# Side chains at the interface of a ferredoxin-binding minibinder

The surface covered by the binder consisted of a loop rich in glycine and cysteine, the end of a short helix, and neighbouring strands. It belonged to a 2Fe-2S ferredoxin-type domain-containing protein, and an 88-residue minibinder met it mainly through its third and fourth helices.

Target sequence: MAKLARVDENGKIEETVEASLDEELVDQGEKLGVAFGCIDGRCGSCRFEVVEGMENLTALTKNELDAGMTKDEPYRLLCQCKIKKEGLIKIRV

Starting binder: NKEFEEAKKKFKKSKEFVKVLEEVYKEVIKVAEKDEKLYKIFMNFLIFLKYFGKMSKKQRRRNLEFFESKFKKRGEKFERLFKLAKKQ

Structure prediction before any mutation:
């Protein structure tokens, strides 16, 4: 079972949603308070931090890399992400 | 540049911000061929500014922190830019 959870500043889970592997995460992100402006990874509206479970997300896209995101930092754009491995992913929005 | 002109329009009432934004833009253009990564990141910053008015306070802060981290140690003009952006 794949799950996304929004956490607070202390890492406490505020809300959890179920997710499917290899599917777009727009609906799940909106439930957790992520907003979307564009969908091509350029605007930054859907930028979030991964607290736990980065390895469960698909690799950084070209658009994410062009924006300056790197493997060593927790920033991703949710519109560019899919889940590739089951488990819990904790995010900060 | 289209993204730069749009950003200037959106923030035209914030004259100091626009002035500093233009100064930084000119520096980025000067080094674009030697530092393509910096150029691409700055262009993404301009796109973020295009959507700024539609974002929540948290989204704005998250993006400003992200971009500020990418321009660390680039000089006082960049530091000034982000201080002003946080006031918008």
């Amino acid at each position: 079972m794949a799950k996304l959870a929004r956490v607070d500043e202390n890492g406490k889970i505020e809300e959890t949603v179920e997710a499917s592997l290899d599917e777009e995460l727009v609906d799940q992100g909106e439930k957790l308070g992520v907003a979307f402006g564009c969908i091509d990874g350029r605007c930054g509206s859907c930028r979030f931090e991964v607290v736990e479970g980065m390895e469960n997300l698909t690799a950084l896209t070209k658009n994410e890399l062009d924006a300056g995101m790197t493997k060593d930092e927790p920033y991703r754009l949710l519109c560019q992400c899919k889940i590739k491995k089951e488990g819990l992913i904790k995010i900060r929005v | 540049n289209k993204e730069f002109e749009e950003a200037k329009k959106k923030f035209k009432k914030s004259k100091e911000f626009v002035k500093v934004l233009e100064e930084v833009y000119k520096e980025v253009i000067k080094v674009a061929e030697k530092d393509e990564k910096l150029y691409k990141i700055f262009m993404n910053f301009l796109i973020f500014l295009k959507y700024f008015g539609k974002m929540s306070k948290k989204q704005r802060r998250r993006n400003l922190e992200f971009f500020e981290s990418k321009f660390k140690k680039r000089g006082e003009k960049f530091e000034r830019l982000f201080k002003l952006a946080k006031k918008q």

Nothing was measured in a laboratory: every structure and every effect came from computer prediction. Each step altered the binder and was compared with the reference, the best design up to that point.

## Step 1: N63D and E65P

Together, N63D and E65P rendered the binder far less potent in predicted binding, and no reliable complex emerged. Its Asn63 had hydrogen-bonded to the target's Gly44 backbone and Arg47, whereas its Glu65 had no stable partner. Proline tends to disrupt helices, but either substitution could have been responsible.

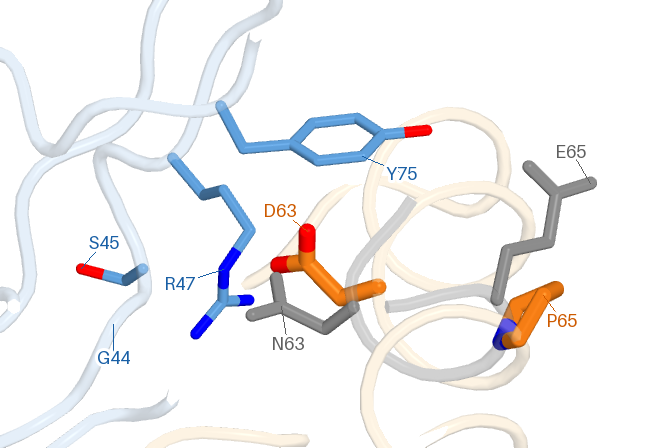
N63D and E65P near target Gly44, Ser45, Arg47 and Tyr75, with old side chains gray, new ones orange and target residues blue. Dashes in these pictures mark polar contacts in a single prediction; the discussion ignores those that don't recur across predictions.

## Step 2: N44Q and K70R

With N44Q and K70R in place, the target was predicted to be engaged far worse, with no dependable docking. The binder's Asn44 had rested on target Ala67, and its Lys70 had held target Gly68 and Glu73. Both replacements kept similar chemistry in a larger side chain; their effects could not be separated.

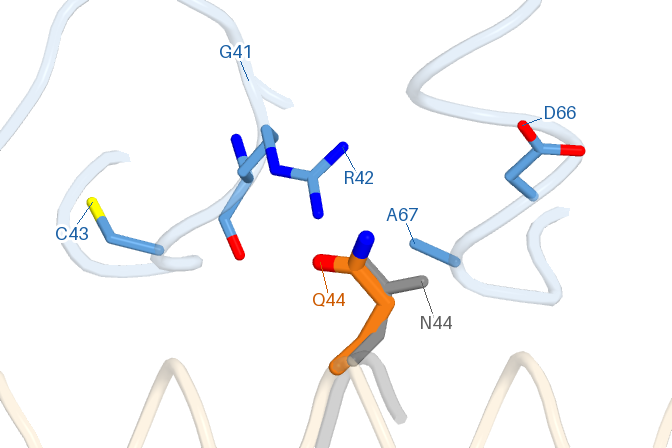
N44Q near target Arg42, Cys43, Asp66 and Ala67.

## Step 3: M55L

Under M55L, predicted affinity went down. Leucine, like methionine, lay against target Ser45 from a binder loop. However, the binder's Gln59 lost its hydrogen bond to that serine's backbone, and its Asn63 stopped packing against target Gly44. The branched side chain may have shifted the adjoining helix.

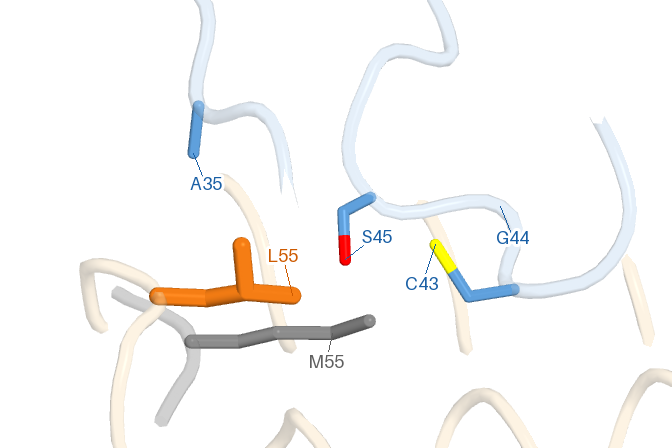
M55L near target Ala35, Gly44 and Ser45.

## Step 4: N44E

N44E rendered the binder much less potent in the model, which could no longer place it with confidence. Asparagine had fitted against target Ala67. Glutamate may have been too long there, as glutamine perhaps was, or repelled by target Asp66.

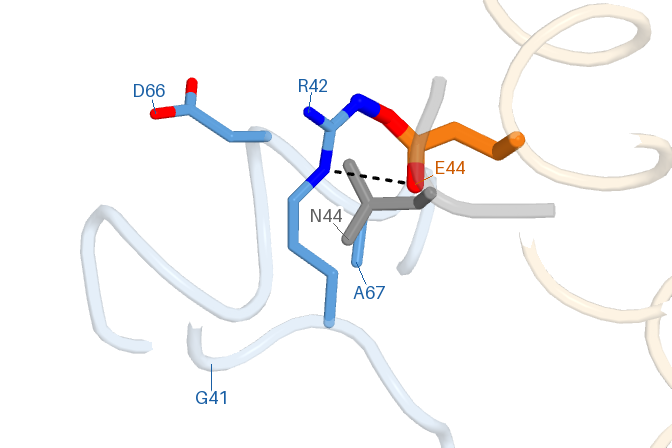
N44E near target Arg42, Asp66 and Ala67.

## Step 5: E3D and F67R

With E3D and F67R in place, computed engagement was better, and this design became the reference. Binder position 3 made no lasting contact before or after. The binder's Phe67 had only grazed target Arg47 and Ala67, whereas arginine hydrogen-bonded to the backbone of target Cys43. F67R was thus the likelier cause, though it was not tested alone.

Nearby, the binder's Asn44 gained a hydrogen bond to target Arg42's backbone and packing against Cys43, and its Met55 reached target Ala35. Its Gln59 and Asn63 gave up hydrogen bonds to target Ser45 and Arg47, respectively.

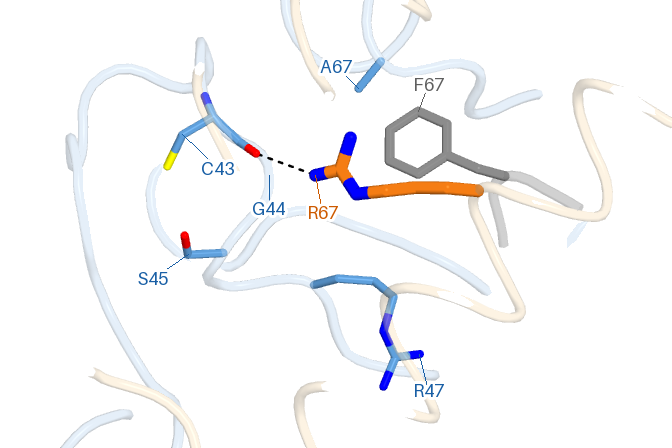
F67R near target Cys43, Gly44, Arg47 and Ala67.

## Step 6: M55Y

Under M55Y, expected affinity fell. Tyrosine kept methionine's contacts with target Ala35 and Ser45 and added a hydrogen bond to the serine. The binder's Arg62 traded packing against target Arg92 for a salt bridge with target Glu9. These contacts did not readily explain the decline.

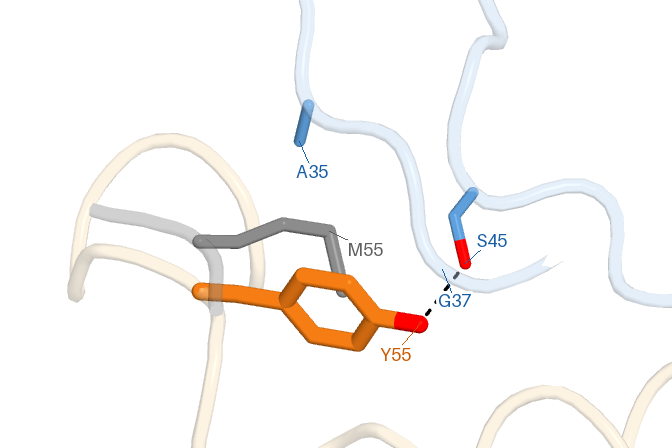
M55Y near target Ala35, Gly37 and Ser45.

## Step 7: K70H

K70H rendered the binder far less potent in predicted binding. Histidine still touched target Gly68 but lost lysine's hydrogen bond to that backbone and its salt bridge with target Glu73. Shorter and mostly uncharged, it probably could not serve both partners. Binder residues 40, 41 and 44 also lost packing.

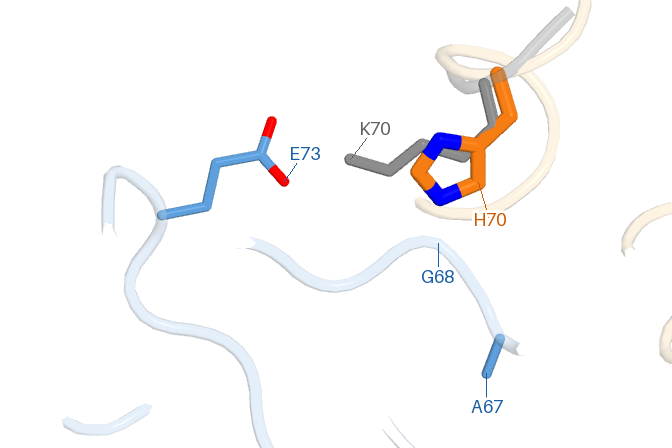
K70H near target Ala67, Gly68 and Glu73.

## Step 8: I41Q

With I41Q in place, modelled engagement was worse. Isoleucine had packed against target Gly68 while its backbone hydrogen-bonded to that of target Asp66. Glutamine merely skimmed this stretch, suggesting that a nonpolar side chain seated the helix better.

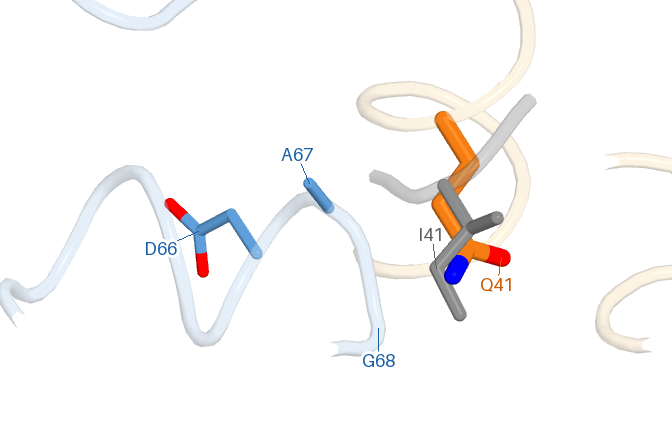
I41Q near target Asp66, Ala67 and Gly68.

## Step 9: Y51N

Under Y51N, predicted affinity dropped sharply. Tyrosine had covered target Gly37, Cys38 and Cys43, but asparagine reached only the glycine. New hydrogen bonds from the binder's Phe48 and Lys54 to the target backbone apparently could not replace a broad ring lying over the cysteines.

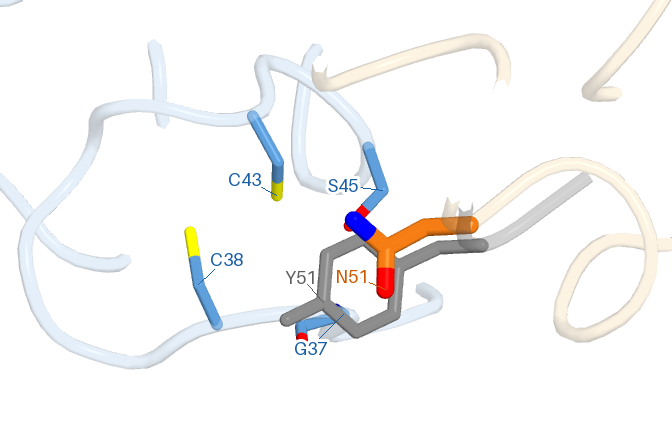
Y51N near target Gly37, Cys38 and Cys43.

## Step 10: F66D

F66D rendered the binder much less potent by prediction, leaving its position on the target uncertain. Phenylalanine had nestled against target Arg47, Met69 and Tyr75. Small, charged aspartate presumably could not fill that space, even with an arginine nearby.

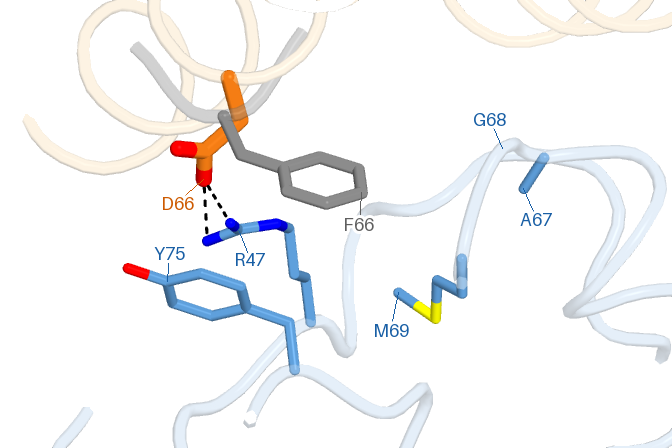
F66D near target Arg47, Met69 and Tyr75.

## Step 11: N63D

With N63D alone in place, computed engagement was far worse. Aspartate formed a salt bridge with target Arg47 but lost the hydrogen bond to target Gly44's backbone. Asparagine's amide can donate a hydrogen bond and a carboxylate cannot, which may have mattered more than pairing charges.

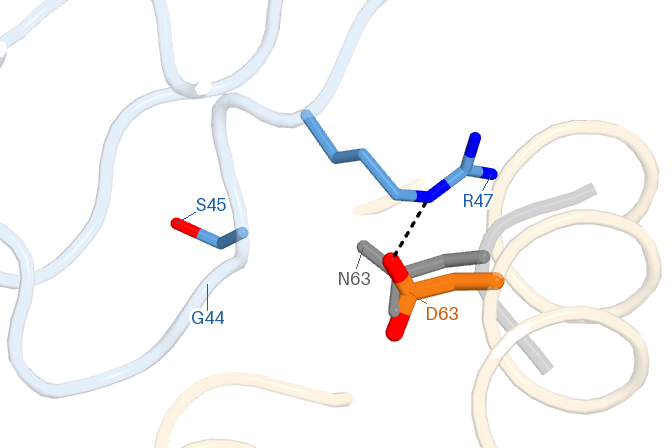
N63D near target Gly44, Ser45 and Arg47.

## Step 12: R62K

Under R62K, predicted affinity held roughly steady, and arginine was retained. Lysine preserved the hydrogen bond to target Val93's backbone but not the packing against target Arg92, which therefore seemed dispensable.

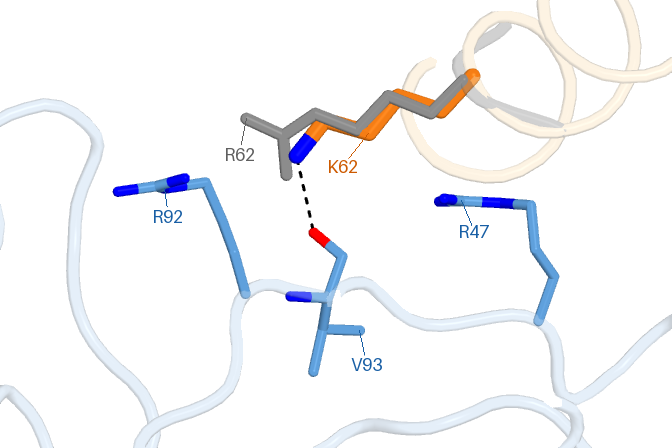
R62K near target Arg47, Arg92 and Val93.

## Step 13: R67Q

R67Q rendered the binder far less potent in the model. Glutamine only brushed target Cys43 and Gly44, losing arginine's hydrogen bond to the cysteine backbone, and packing shifted along the binder's third helix. Arginine's reach, and perhaps its charge, appeared important, supporting the reading of step 5.

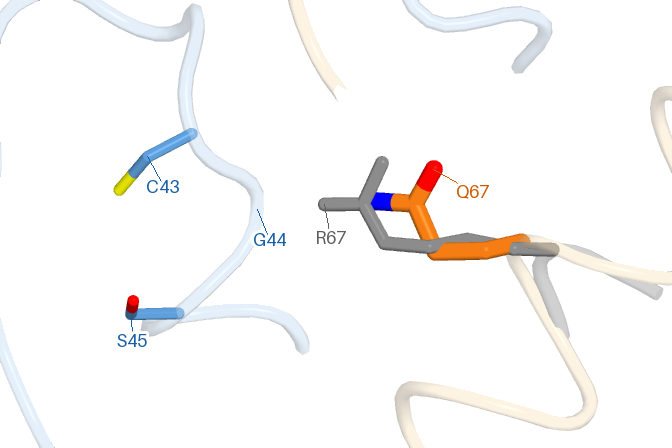
R67Q near target Cys43, Gly44 and Ser45.

## Step 14: K54E and K70A

With K54E and K70A in place, predicted engagement was much worse. The binder's Lys54 had lightly touched target Ala35 and Phe36; glutamate made no persistent contact. Alanine at binder position 70 still met target Gly68 but lost both that backbone hydrogen bond and the salt bridge to target Glu73. This echoed K70H, although K54E may have contributed.

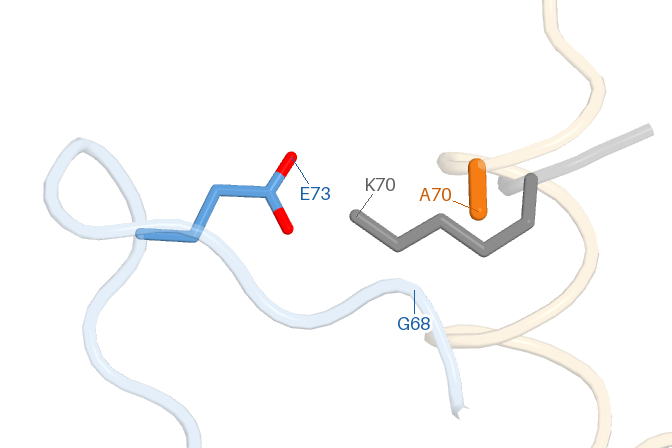
K70A near target Gly68 and Glu73.

## Step 15: Y51F

Under Y51F, expected affinity stayed about level, and the reference kept tyrosine. Phenylalanine covered the same target residues, Gly37, Cys38 and Cys43. Taken with Y51N, this suggested that the ring mattered and the hydroxyl added little.

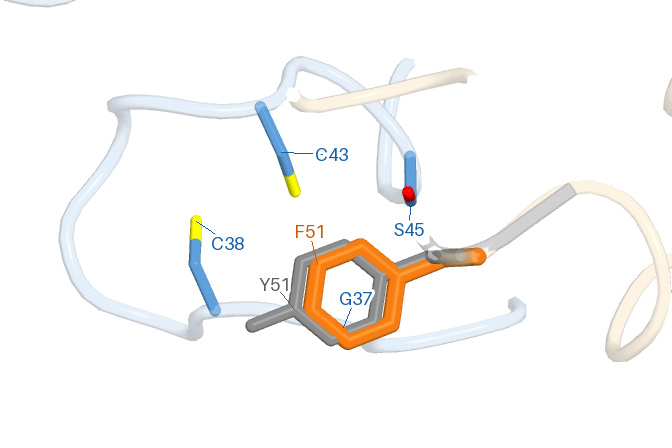
Y51F near target Gly37, Cys38 and Cys43.

## Step 16: Q59N

Q59N rendered the binder neither clearly more nor less potent in predicted binding, and was not kept. Glutamine had hydrogen-bonded to target Gly33's backbone and leaned on target Val93. The shorter asparagine hardly reached either, so these contacts probably contributed little.

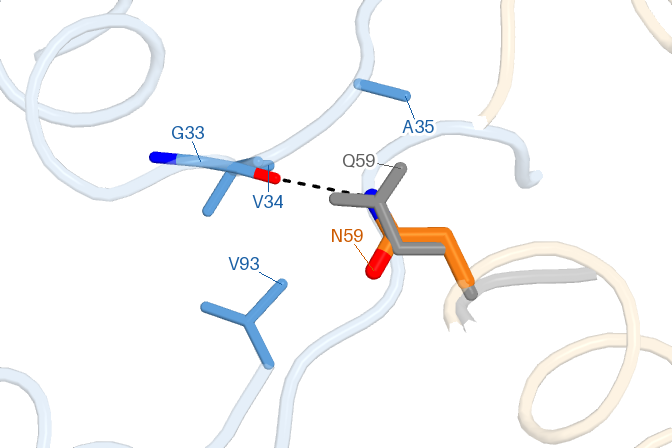
Q59N near target Gly33, Ala35 and Val93.

## Step 17: I47M

With I47M in place, modelled engagement was better, making this the new reference. Both side chains packed against target Arg42 and Cys43, so the contacts did not explain the gain. Flexible, unbranched methionine may have followed the loop's shape more closely.

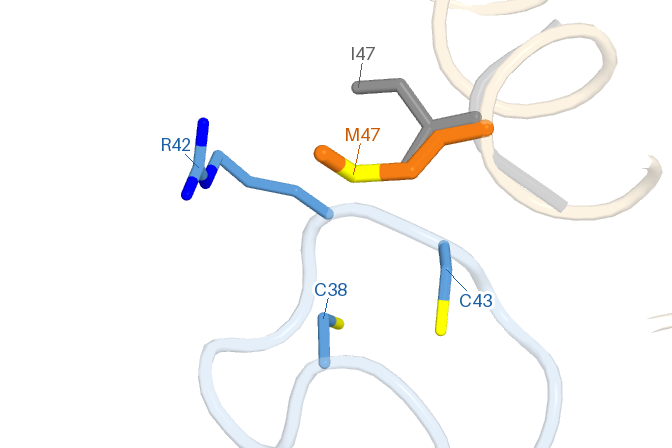
I47M near target Cys38, Arg42 and Cys43.

## Step 18: N63H

Under N63H, predicted affinity went down. Histidine kept asparagine's packing against target Arg47 but hydrogen-bonded to the backbone of target Ser45 instead of Gly44, while the binder's Tyr51 slipped off target Cys38. As with aspartate, a different polar contact seemed unable to replace the bond to the glycine.

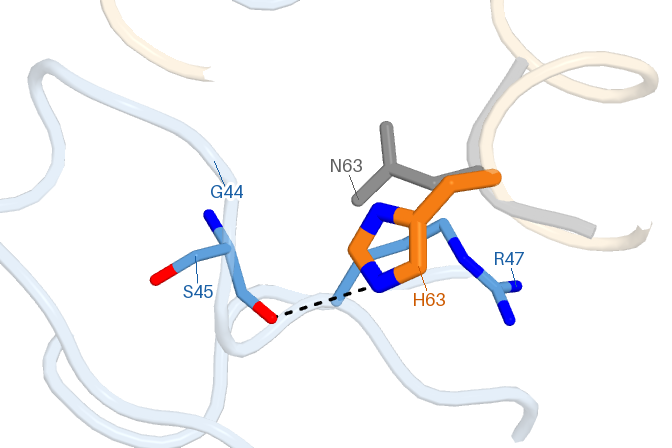
N63H near target Gly44, Ser45 and Arg47.

## Step 19: M55L

This time, M55L rendered the binder more potent in predicted binding, and it was kept. Leucine retained methionine's contact with target Ala35 but released target Ser45, which the binder's Phe48 now met. The binder's Lys54 gained a hydrogen bond to target Phe36's backbone, though its Ile41 and Asn63 lost some contact. Since step 3, the reference had acquired E3D, F67R and I47M, so leucine's value apparently depended on its surroundings.

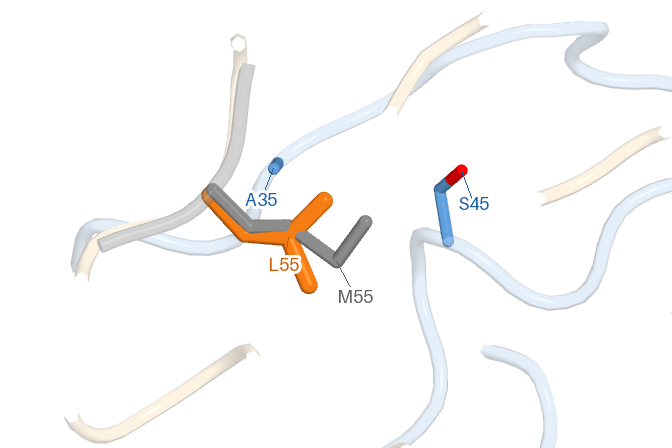
M55L near target Ala35 and Ser45.

## The resulting design

The best design carried E3D, I47M, M55L and F67R. It was predicted to bind far better than the starting design, with a confidently modelled interface.

Final binder: NKDFEEAKKKFKKSKEFVKVLEEVYKEVIKVAEKDEKLYKIFMNFLMFLKYFGKLSKKQRRRNLEFRESKFKKRGEKFERLFKLAKKQ

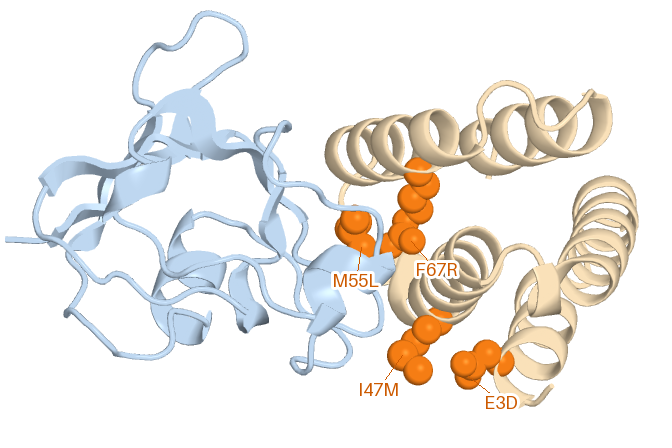
The final complex, with the target pale blue, the binder pale orange and side chains that differ from the start as orange spheres.

## What this target wants from a binder

The predictions favored nonpolar cover around the target's cysteines: an aromatic ring at binder position 51 and methionine at 47. They also favored the binder's Phe66 against target Arg47, Met69 and Tyr75, and its Ile41 against target Gly68. Leucine was preferred at binder position 55, but only in the later background.

Among polar contacts, they favored side chains that reached the target's backbone: binder Asn44 to Arg42, Asn63 to Gly44, Arg67 to Cys43, and Lys70 to Gly68, the last also pairing with target Glu73. Binder positions 59 and 62 tolerated conservative substitutions.

The predictions argued against acidic residues at binder positions 44, 63 and 66, small or polar replacements at 41 and 51, shorter side chains at 67 and 70, tyrosine at 55 and histidine at 63. An added hydrogen bond or salt bridge did not by itself ensure better predicted binding.